# A nanobody against a DUF4224 domain-containing protein from Comamonadaceae

Target sequence: MSDLTLSPDEIAAITGYRSSTRQLNQLHARGFVRAYIGPRGVVLERAHYEAVCRGEYDKRPERKAANLDFLRVGRSVA

Starting nanobody, numbered sequentially along the chain: QVQLQESGGGLVQAGGSLRLSCAASGTTDSIALTGWYRQAPGKERELVASITRRGFTYYADSVKGRFTISRDNAKNTVYLQMNSLKPEDTAVYYCAVQLENPDDPDVDDKYWGQGTQVTVSS

Predicted structure:
């Protein structure tokens, strides 16, 4: 279940915010256009996150085999 | 400090249409997201559609192609056009807004309308 979408902690880590509206605004600005706010907070599909991070966002997500370390927070957004 | 006025609900036959309105007043400049939710008897409240300040929209799979969310910025009003209504769409529909709190980046403020009944008869 949680593997299909990023967890709340993952979203907080990559955005630097705990507020869902600030999380969503930043995600949209960074190209995560499929992100939305559901009843329990921001929803961001893992495949979408991975595709955008590789610069292959727009139309086709790309799967990266092995080592899905998508919580690399080398950039500070908070 | 946001007040929401919902309208447009009612009784309609299957296949019919309704337009719900959610007029916001008060300190509306901080509204980041407006959403329509619905709750049928005995079920949990579910997100139906939402629209952000920047115009990004979301629709639940059950309503895609039938419902359209839109915003009139001059009136601070968000609409939900509901076409091809089915008995399964019967629920109380709620408008909700989420506001950015400028003083605390960890806090959202969320306000709900009182709900409007939509009943779709077969």
């Amino acid at each position: 279940m949680s593997d299909l979408t990023l967890s709340p902690d993952e979203i907080a880590a990559i955005t630097g915010y705990r507020s869902s509206t600030r999380q969503l605004n930043q995600l949209h600005a960074r190209g995560f256009v499929r992100a939305y706010i559901g009843p329990r907070g921001v929803v961001l599909e893992r495949a979408h996150y991975e595709a955008v991070c590789r610069g292959e966002y727009d139309k086709r997500p790309e799967r990266k085999a092995a080592n899905l370390d998508f919580l690399r927070v080398g950039r500070s957004v908070a | 400090q946001v007040q929401l006025q919902e309208s447009g609900g009612g009784l309609v036959q299957a296949g019919g249409s309704l337009r719900l309105s959610c007029a916001a007043s008060g300190t509306t400049d901080s509204i980041a997201l407006t959403g329509w939710y619905r709750q049928a008897p005995g079920k949990e409240r579910e997100l139906v559609a939402s629209i952000t300040r920047r115009g990004f929209t979301y629709y639940a799979d059950s309503v895609k192609g039938r419902f359209t969310i839109s915003r009139d910025n001059a009136k601070n009003t968000v609409y939900l056009q509901m076409n091809s209504l089915k008995p399964e769409d019967t629920a109380v529909y709620y408008c909700a807004v989420q506001l950015e709190n400028p003083d605390d980046p960890d806090v959202d403020d969320k306000y709900w309308g009182q709900g409007t009944q939509v009943t779709v008869s077969s």

All structures and binding outcomes here are computer predictions, not measurements.

## 1. D106E and D108W

These mutations replaced two aspartates in the binder's CDR3. The starting design had no reliable pose, so neither had known contacts. Predicted affinity was compromised. The variant was no easier to place on the target, leaving the loss unexplained, and the starting design stayed the baseline.

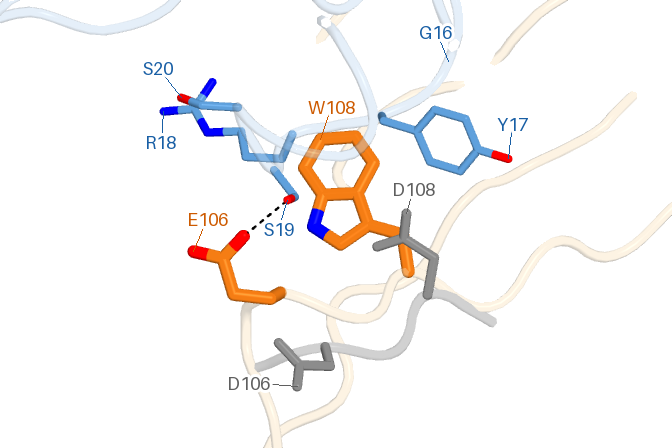
D106E and D108W near target G16 to S20, with the old binder overlaid on the new pose, old side chains in gray, new ones in orange and target residues in blue. Throughout, dashed lines are the polar contacts of just the one model drawn; only those that persist from model to model count as bonds in the text.

## 2. R54G and N101S

Binder R54 in CDR2 and N101 in CDR3, both without known partners, were exchanged for smaller residues. The pair was predicted to be detrimental to binding. The pose remained uncertain, and neither mutation was kept.

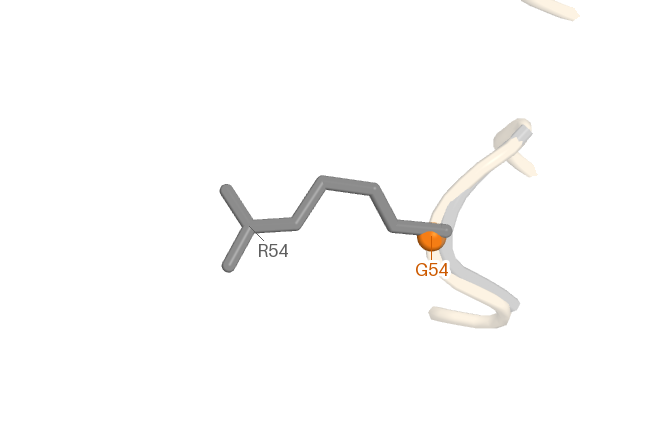
R54G, with the old binder overlaid on the new pose and no target residue near enough to draw.

## 3. F56M and Y58I

Two CDR2 aromatics, whose contacts were likewise unknown, lost their rings. The resulting binder was a weaker predicted hit than the baseline. With no trustworthy complex to explain why, the variant was set aside.

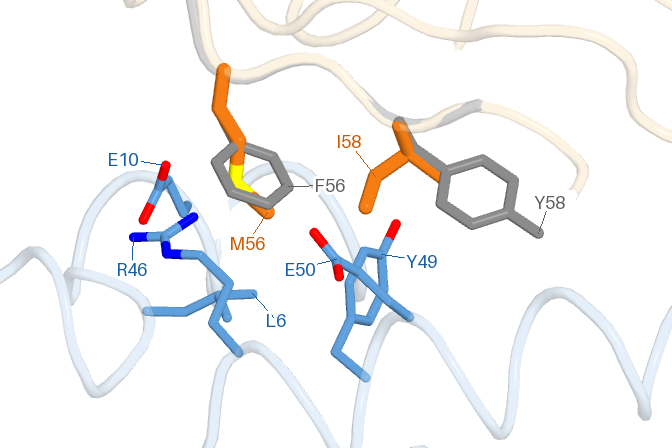
F56M and Y58I near target L6, E10, R46, Y49 and E50, with the old binder overlaid on the new pose.

## 4. T52K, Y58P, L99Q and P105M

This round changed T52 and Y58 in CDR2 and L99 and P105 in CDR3, none with an established contact. The set rendered the binder less potent in the prediction. Again no dependable pose emerged to suggest a cause, and the baseline stood.

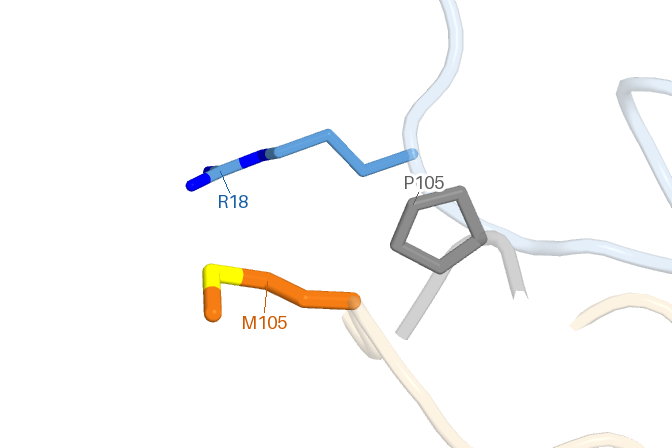
P105M near target R18, with the old binder overlaid on the new pose.

## 5. Y58F, E100D, D103E and K110V

Y58F removed a hydroxyl in CDR2. In CDR3, one acidic side chain was shortened, another lengthened and a lysine replaced, all at positions without known contacts. Predicted affinity improved, and this became the baseline.

The binder now had a credible pose. F58 lay against target loop residues R34 and Y36, where a phenyl ring could suit the arginine's long side chain and the aromatic tyrosine. D100 grazed target helix residues T21 and R22, while E103 and V110 had no stable partners. F58 was a plausible contributor, but its share could not be isolated.

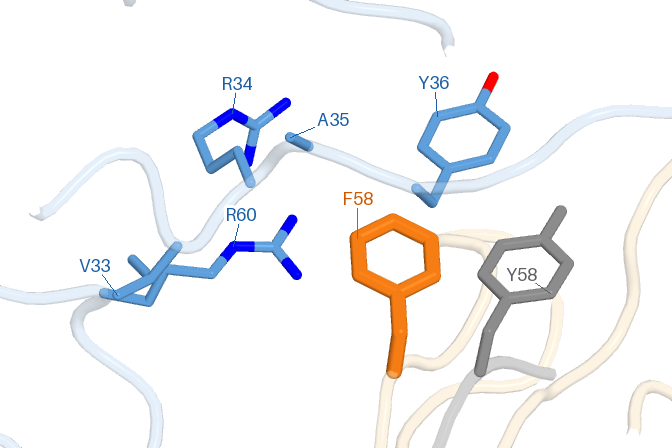
Y58F beside target V33, R34, A35, Y36 and R60.

## 6. L33G and D100S

Binder L33 in CDR1 rested on target I37, and D100 lightly touched target T21 and R22. Applied together, the mutations were predicted to be highly detrimental to binding. The variant could no longer be placed with confidence and was dropped. Glycine removed a hydrophobic partner for the isoleucine and serine a negative charge near the arginine, so either could have been responsible.

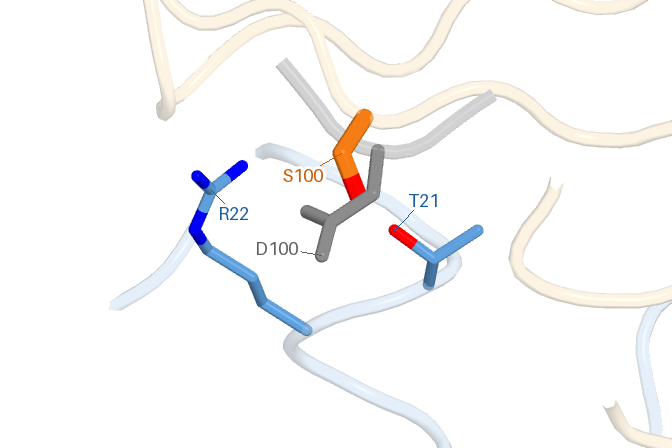
D100S near target T21 and R22, with the variant overlaid on the baseline pose.

## 7. F58Y and D106L

Binder F58 packed against target R34 and Y36, and D106 against target R18. The binder with both replaced was a far weaker predicted hit, so the baseline held. The pose became unreliable. The restored hydroxyl may have fitted poorly, or leucine may have been a poor substitute for an acid beside an arginine.

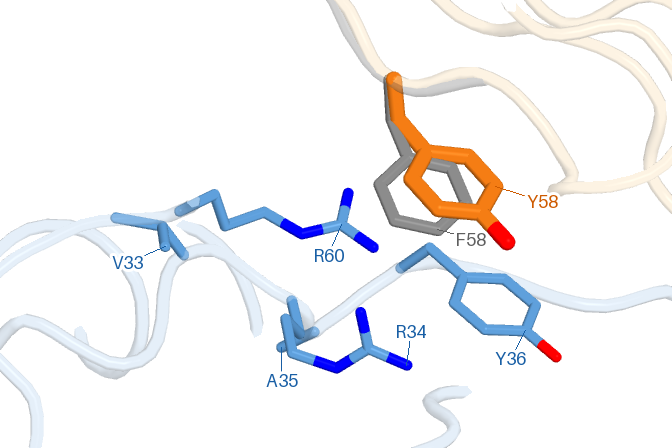
F58Y near target V33 to Y36 and R60, with the variant overlaid on the baseline pose.

## 8. A32E and F58Y

Binder A32 in CDR1 sat against target T21, and F58 against target R34 and Y36. The pair rendered the binder less potent in the model and was not kept. No well-defined pose survived. Glutamate may have been too large for the alanine's spot, although tyrosine at 58 was a shared suspect with round 7.

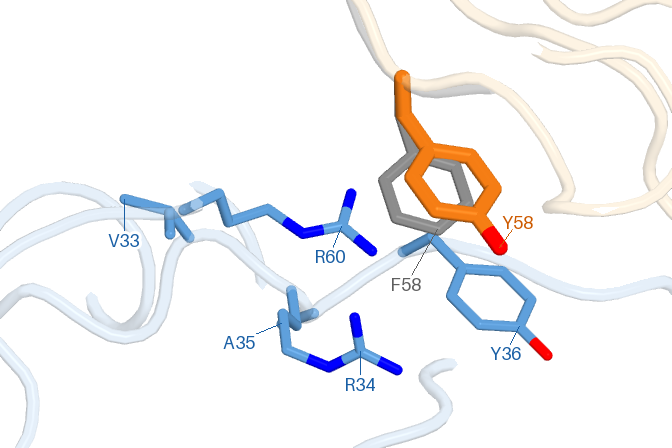
F58Y beside target V33 to Y36 and R60, with this variant overlaid on the baseline pose.

## 9. F58L, P102Y, D104Y and D106E

Binder F58 contacted target R34 and Y36. In CDR3, P102 and D104 brushed target R22, and D106 leaned on target R18. Predicted affinity was severely compromised, and the baseline stayed. The variant's placement was too uncertain to reveal contacts. Losing the ring at 58, crowding CDR3 with tyrosines and lengthening the acid at 106 were all possible causes.

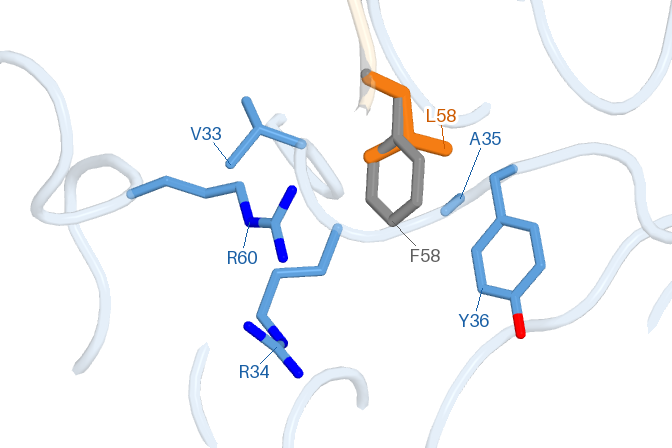
F58L near target V33 to Y36 and R60, with the variant overlaid on the baseline pose.

## 10. Q98W and L99E

In CDR3, binder Q98 lay against target T21 and I37, while L99 had no lasting contact. These mutations were predicted to be beneficial for binding, and both were carried forward.

W98 packed on target S20 and I37, bridging the helix and the loop, whereas E99 found no consistent partner. The broad indole probably covered the hydrophobic isoleucine better than glutamine had, though an indirect contribution from E99 remained possible.

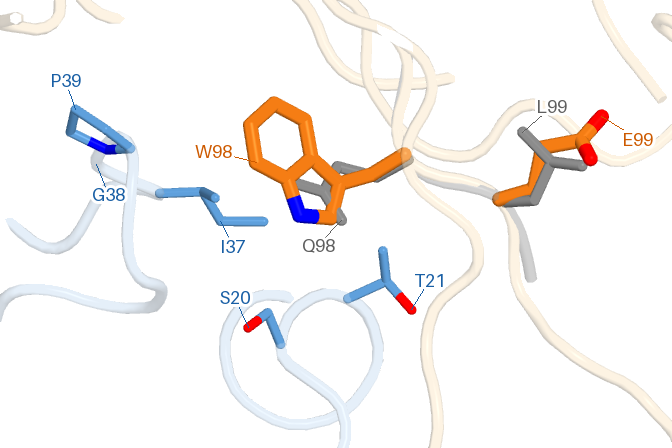
Q98W and L99E with target S20, T21, I37, G38 and P39.

## 11. R54N, F58H, W98Q and D100E

Binder R54 had no regular partner, F58 packed on target R34 and Y36, W98 covered target S20 and I37, and D100 hydrogen-bonded to target T21. The variant was a weaker predicted hit than the baseline and was discarded.

The pose moved. N54 grazed target N25, H58 retained only Y36, Q98 returned to T21 and I37, and E100 merely brushed T21 and R22. A backbone hydrogen bond to target R22 passed from binder N101 to P105, and binder D108 stopped packing on target S20. These losses apparently outweighed relief of the like-charge approach between binder K64 and target R34.

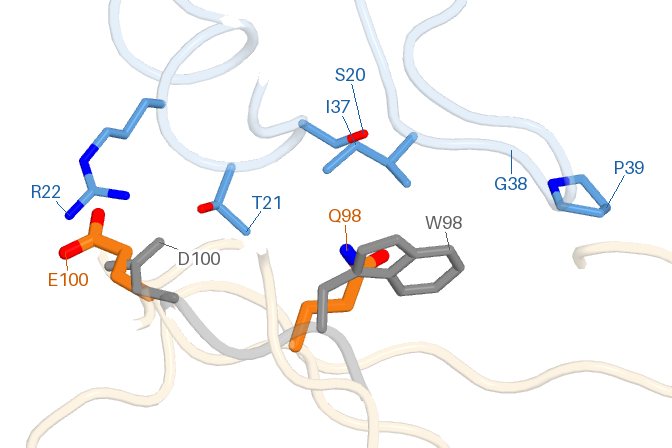
W98Q and D100E with target S20 to R22 and I37 to P39.

## 12. R54G and D104G

Binder R54 had no persistent contact, and D104 only skimmed target R22. The two glycines rendered the binder far more potent in the prediction, and the variant became the baseline.

G54 stayed out of contact, but the G104 backbone hydrogen-bonded to target R22. Binder D100 traded its hydrogen bond with target T21 for a salt bridge with R22. D106 gained packing on target Y17 and a hydrogen bond to the R18 backbone. Binder D61 lost a salt bridge with target R34, and P105 loosened from R22.

Glycine's conformational freedom probably let CDR3 settle around the arginine. R54G, part of a losing pair in round 2, was not tested alone and may also have helped.

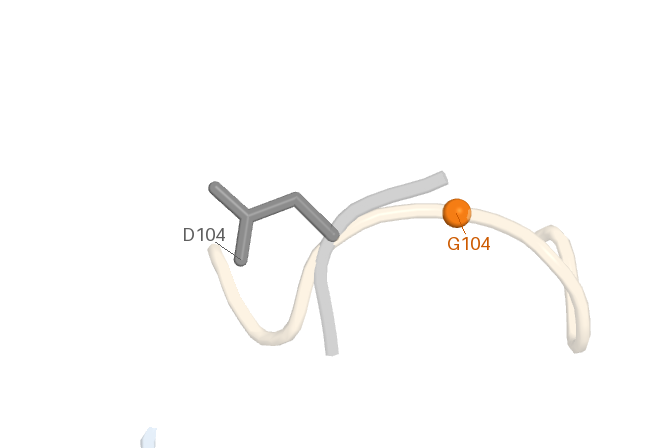
D104G, with no target residue near enough to draw.

## 13. P105D and D108L

Binder P105 grazed target R22. D108 packed on target S20 and hydrogen-bonded to its side chain and backbone. Predicted affinity fell sharply, and the baseline was retained.

D105 lay against target R18 and binder W98 gained packing on target P39 and G41, but L108 lost steady contact. G104 lost its bond to target R22, and D106 its hold on Y17 and the R18 backbone. Leucine's side chain cannot accept hydrogen bonds, which likely mattered, and removing the proline may also have reshaped CDR3.

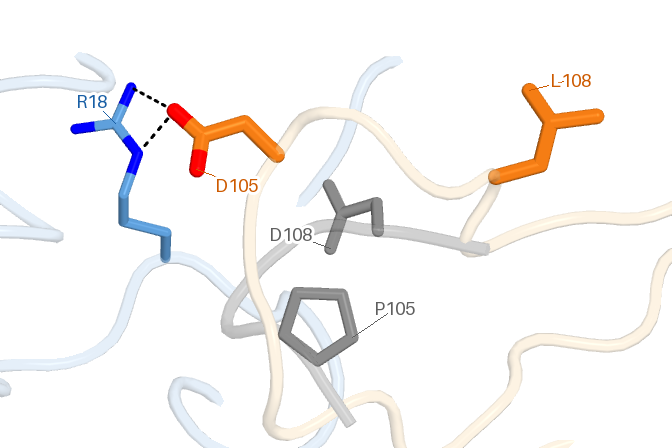
P105D and D108L near target R18, with the old binder overlaid on the new pose.

## 14. F56I and D108E

Binder F56 in CDR2 packed on target helix residue H28, and D108 both packed on and hydrogen-bonded to target S20. The pair was predicted to be strongly detrimental to binding and was not adopted.

I56 hardly reached H28. E108 preserved the hydrogen bonds to S20 but not the packing, and the pose shifted. A flat ring may suit the histidine better than a branched chain, and the longer acid may have displaced the binder.

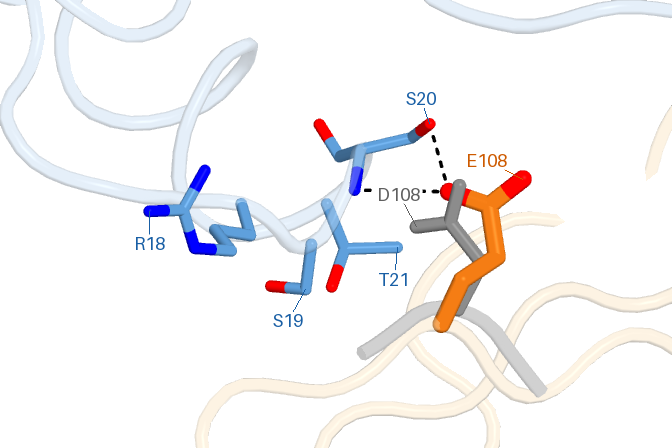
D108E with target R18, S19, S20 and T21.

## 15. W98V, E99L, G104M and V107Y

Within CDR3, W98 packed on target S20 and I37, E99 brushed target T21, the G104 backbone bonded to target R22, and V107 grazed target S19. This binder was a much weaker predicted hit, leaving the baseline unchanged.

V98 packed only on T21, L99 and M104 had no stable contacts, and Y107 still only grazed S19. Binder D100 and N101 lost their bonds to target R22, and D106 left Y17. New links from binder D61 to target R34, P105 to R22 and D108 to S19 did not compensate. Uncovering I37 and restricting the backbone at 104 were both plausible causes.

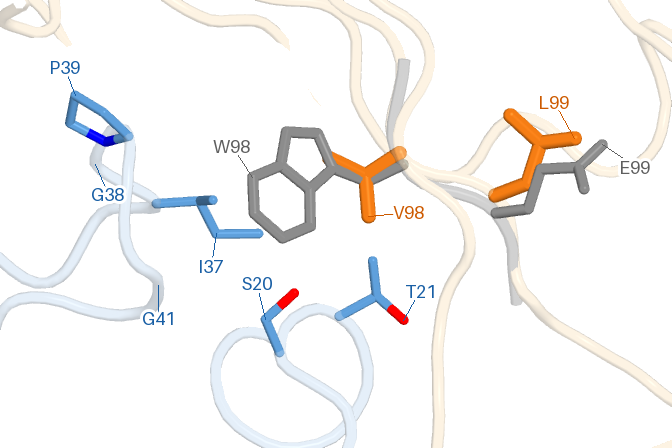
W98V and E99L with target S20, T21, I37 to P39 and G41.

## 16. D100E and D106L

Both binder aspartates formed salt bridges with target R22. D106 also packed on target Y17 and R18 and hydrogen-bonded to the backbone of R18 and S19. Replacing them rendered the binder far less potent in the model, so neither mutation was kept.

E100 just brushed T21 and R22, and L106 just brushed R18 and S19. Binder D108 gained bonds to target S19 and T21 but lost its bond to the S20 side chain. Loss of the salt bridges was the likely cause, and the position of the acid at 100 seemed to matter as well as its charge.

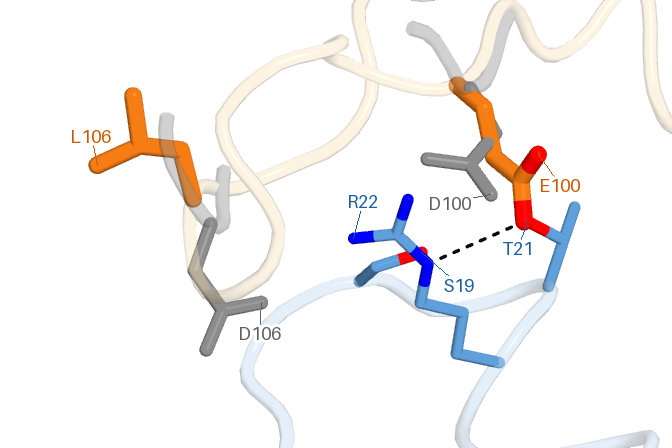
D100E and D106L near target S19, T21 and R22, with the old binder overlaid on the new pose.

## 17. P102W and D106E

Binder P102 lightly touched target R22, while D106 engaged target Y17, R18, S19 and R22. Predicted affinity was heavily compromised, and the variant was dropped.

W102 packed on R22. E106 kept the salt bridge and packed on Y17, S19 and R22, but no longer bonded to the target backbone. The pose shifted, and binder N101 and G104 lost their backbone bonds to R22. Extra packing apparently could not replace this hydrogen-bond network.

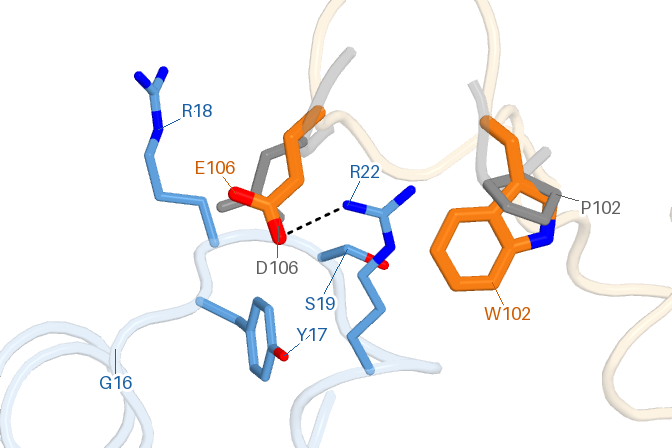
P102W and D106E with target G16 to S19 and R22.

## The best design

The round 12 design was the best overall, with a confidently modelled interface and far better predicted binding than the start. It carried R54G, Y58F, Q98W, L99E, E100D, D103E, D104G and K110V.

Final sequence: QVQLQESGGGLVQAGGSLRLSCAASGTTDSIALTGWYRQAPGKERELVASITRGGFTFYADSVKGRFTISRDNAKNTVYLQMNSLKPEDTAVYYCAVWEDNPEGPDVDDVYWGQGTQVTVSS

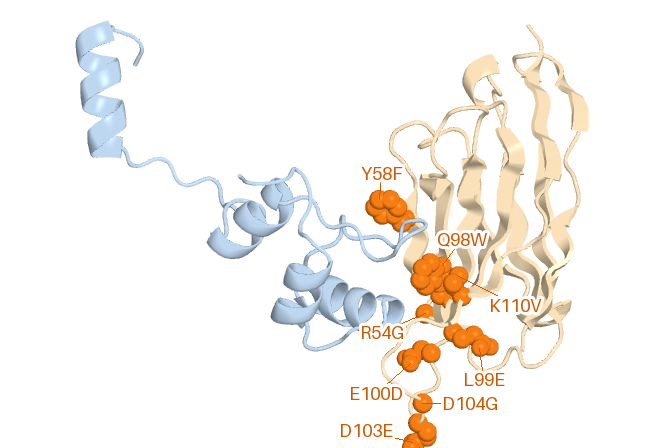
The final complex, with the target in pale blue, the binder in pale orange and side chains that differ from the start as orange spheres.

## What the predictions favor

Since mutations always came in groups, preferences at single positions were inferred. Around target Y17 to R22, the predictions favored short acids and an adaptable CDR3. Binder D100 and D106 paired with R22, D106 and D108 bonded to the target backbone from R18 to S20, and the backbones of N101 and G104 also held R22.

Elsewhere they favored aromatic and hydrophobic packing: binder W98 and L33 on target I37, F58 on R34 and Y36, F56 on H28, and the small A32 on T21. The framework contributed too, though it was never varied. Binder L47 met target Y36, and binder Y37, R45 and W112 met target P39, with Y37 also bonding to the I37 backbone. Binder K64 near target R34 remained a possible charge repulsion.

The predictions argued against lengthening or neutralizing the aspartates at binder positions 100, 106 and 108, replacing the aromatics at 56, 58 and 98, or adding bulk at 102 and 104.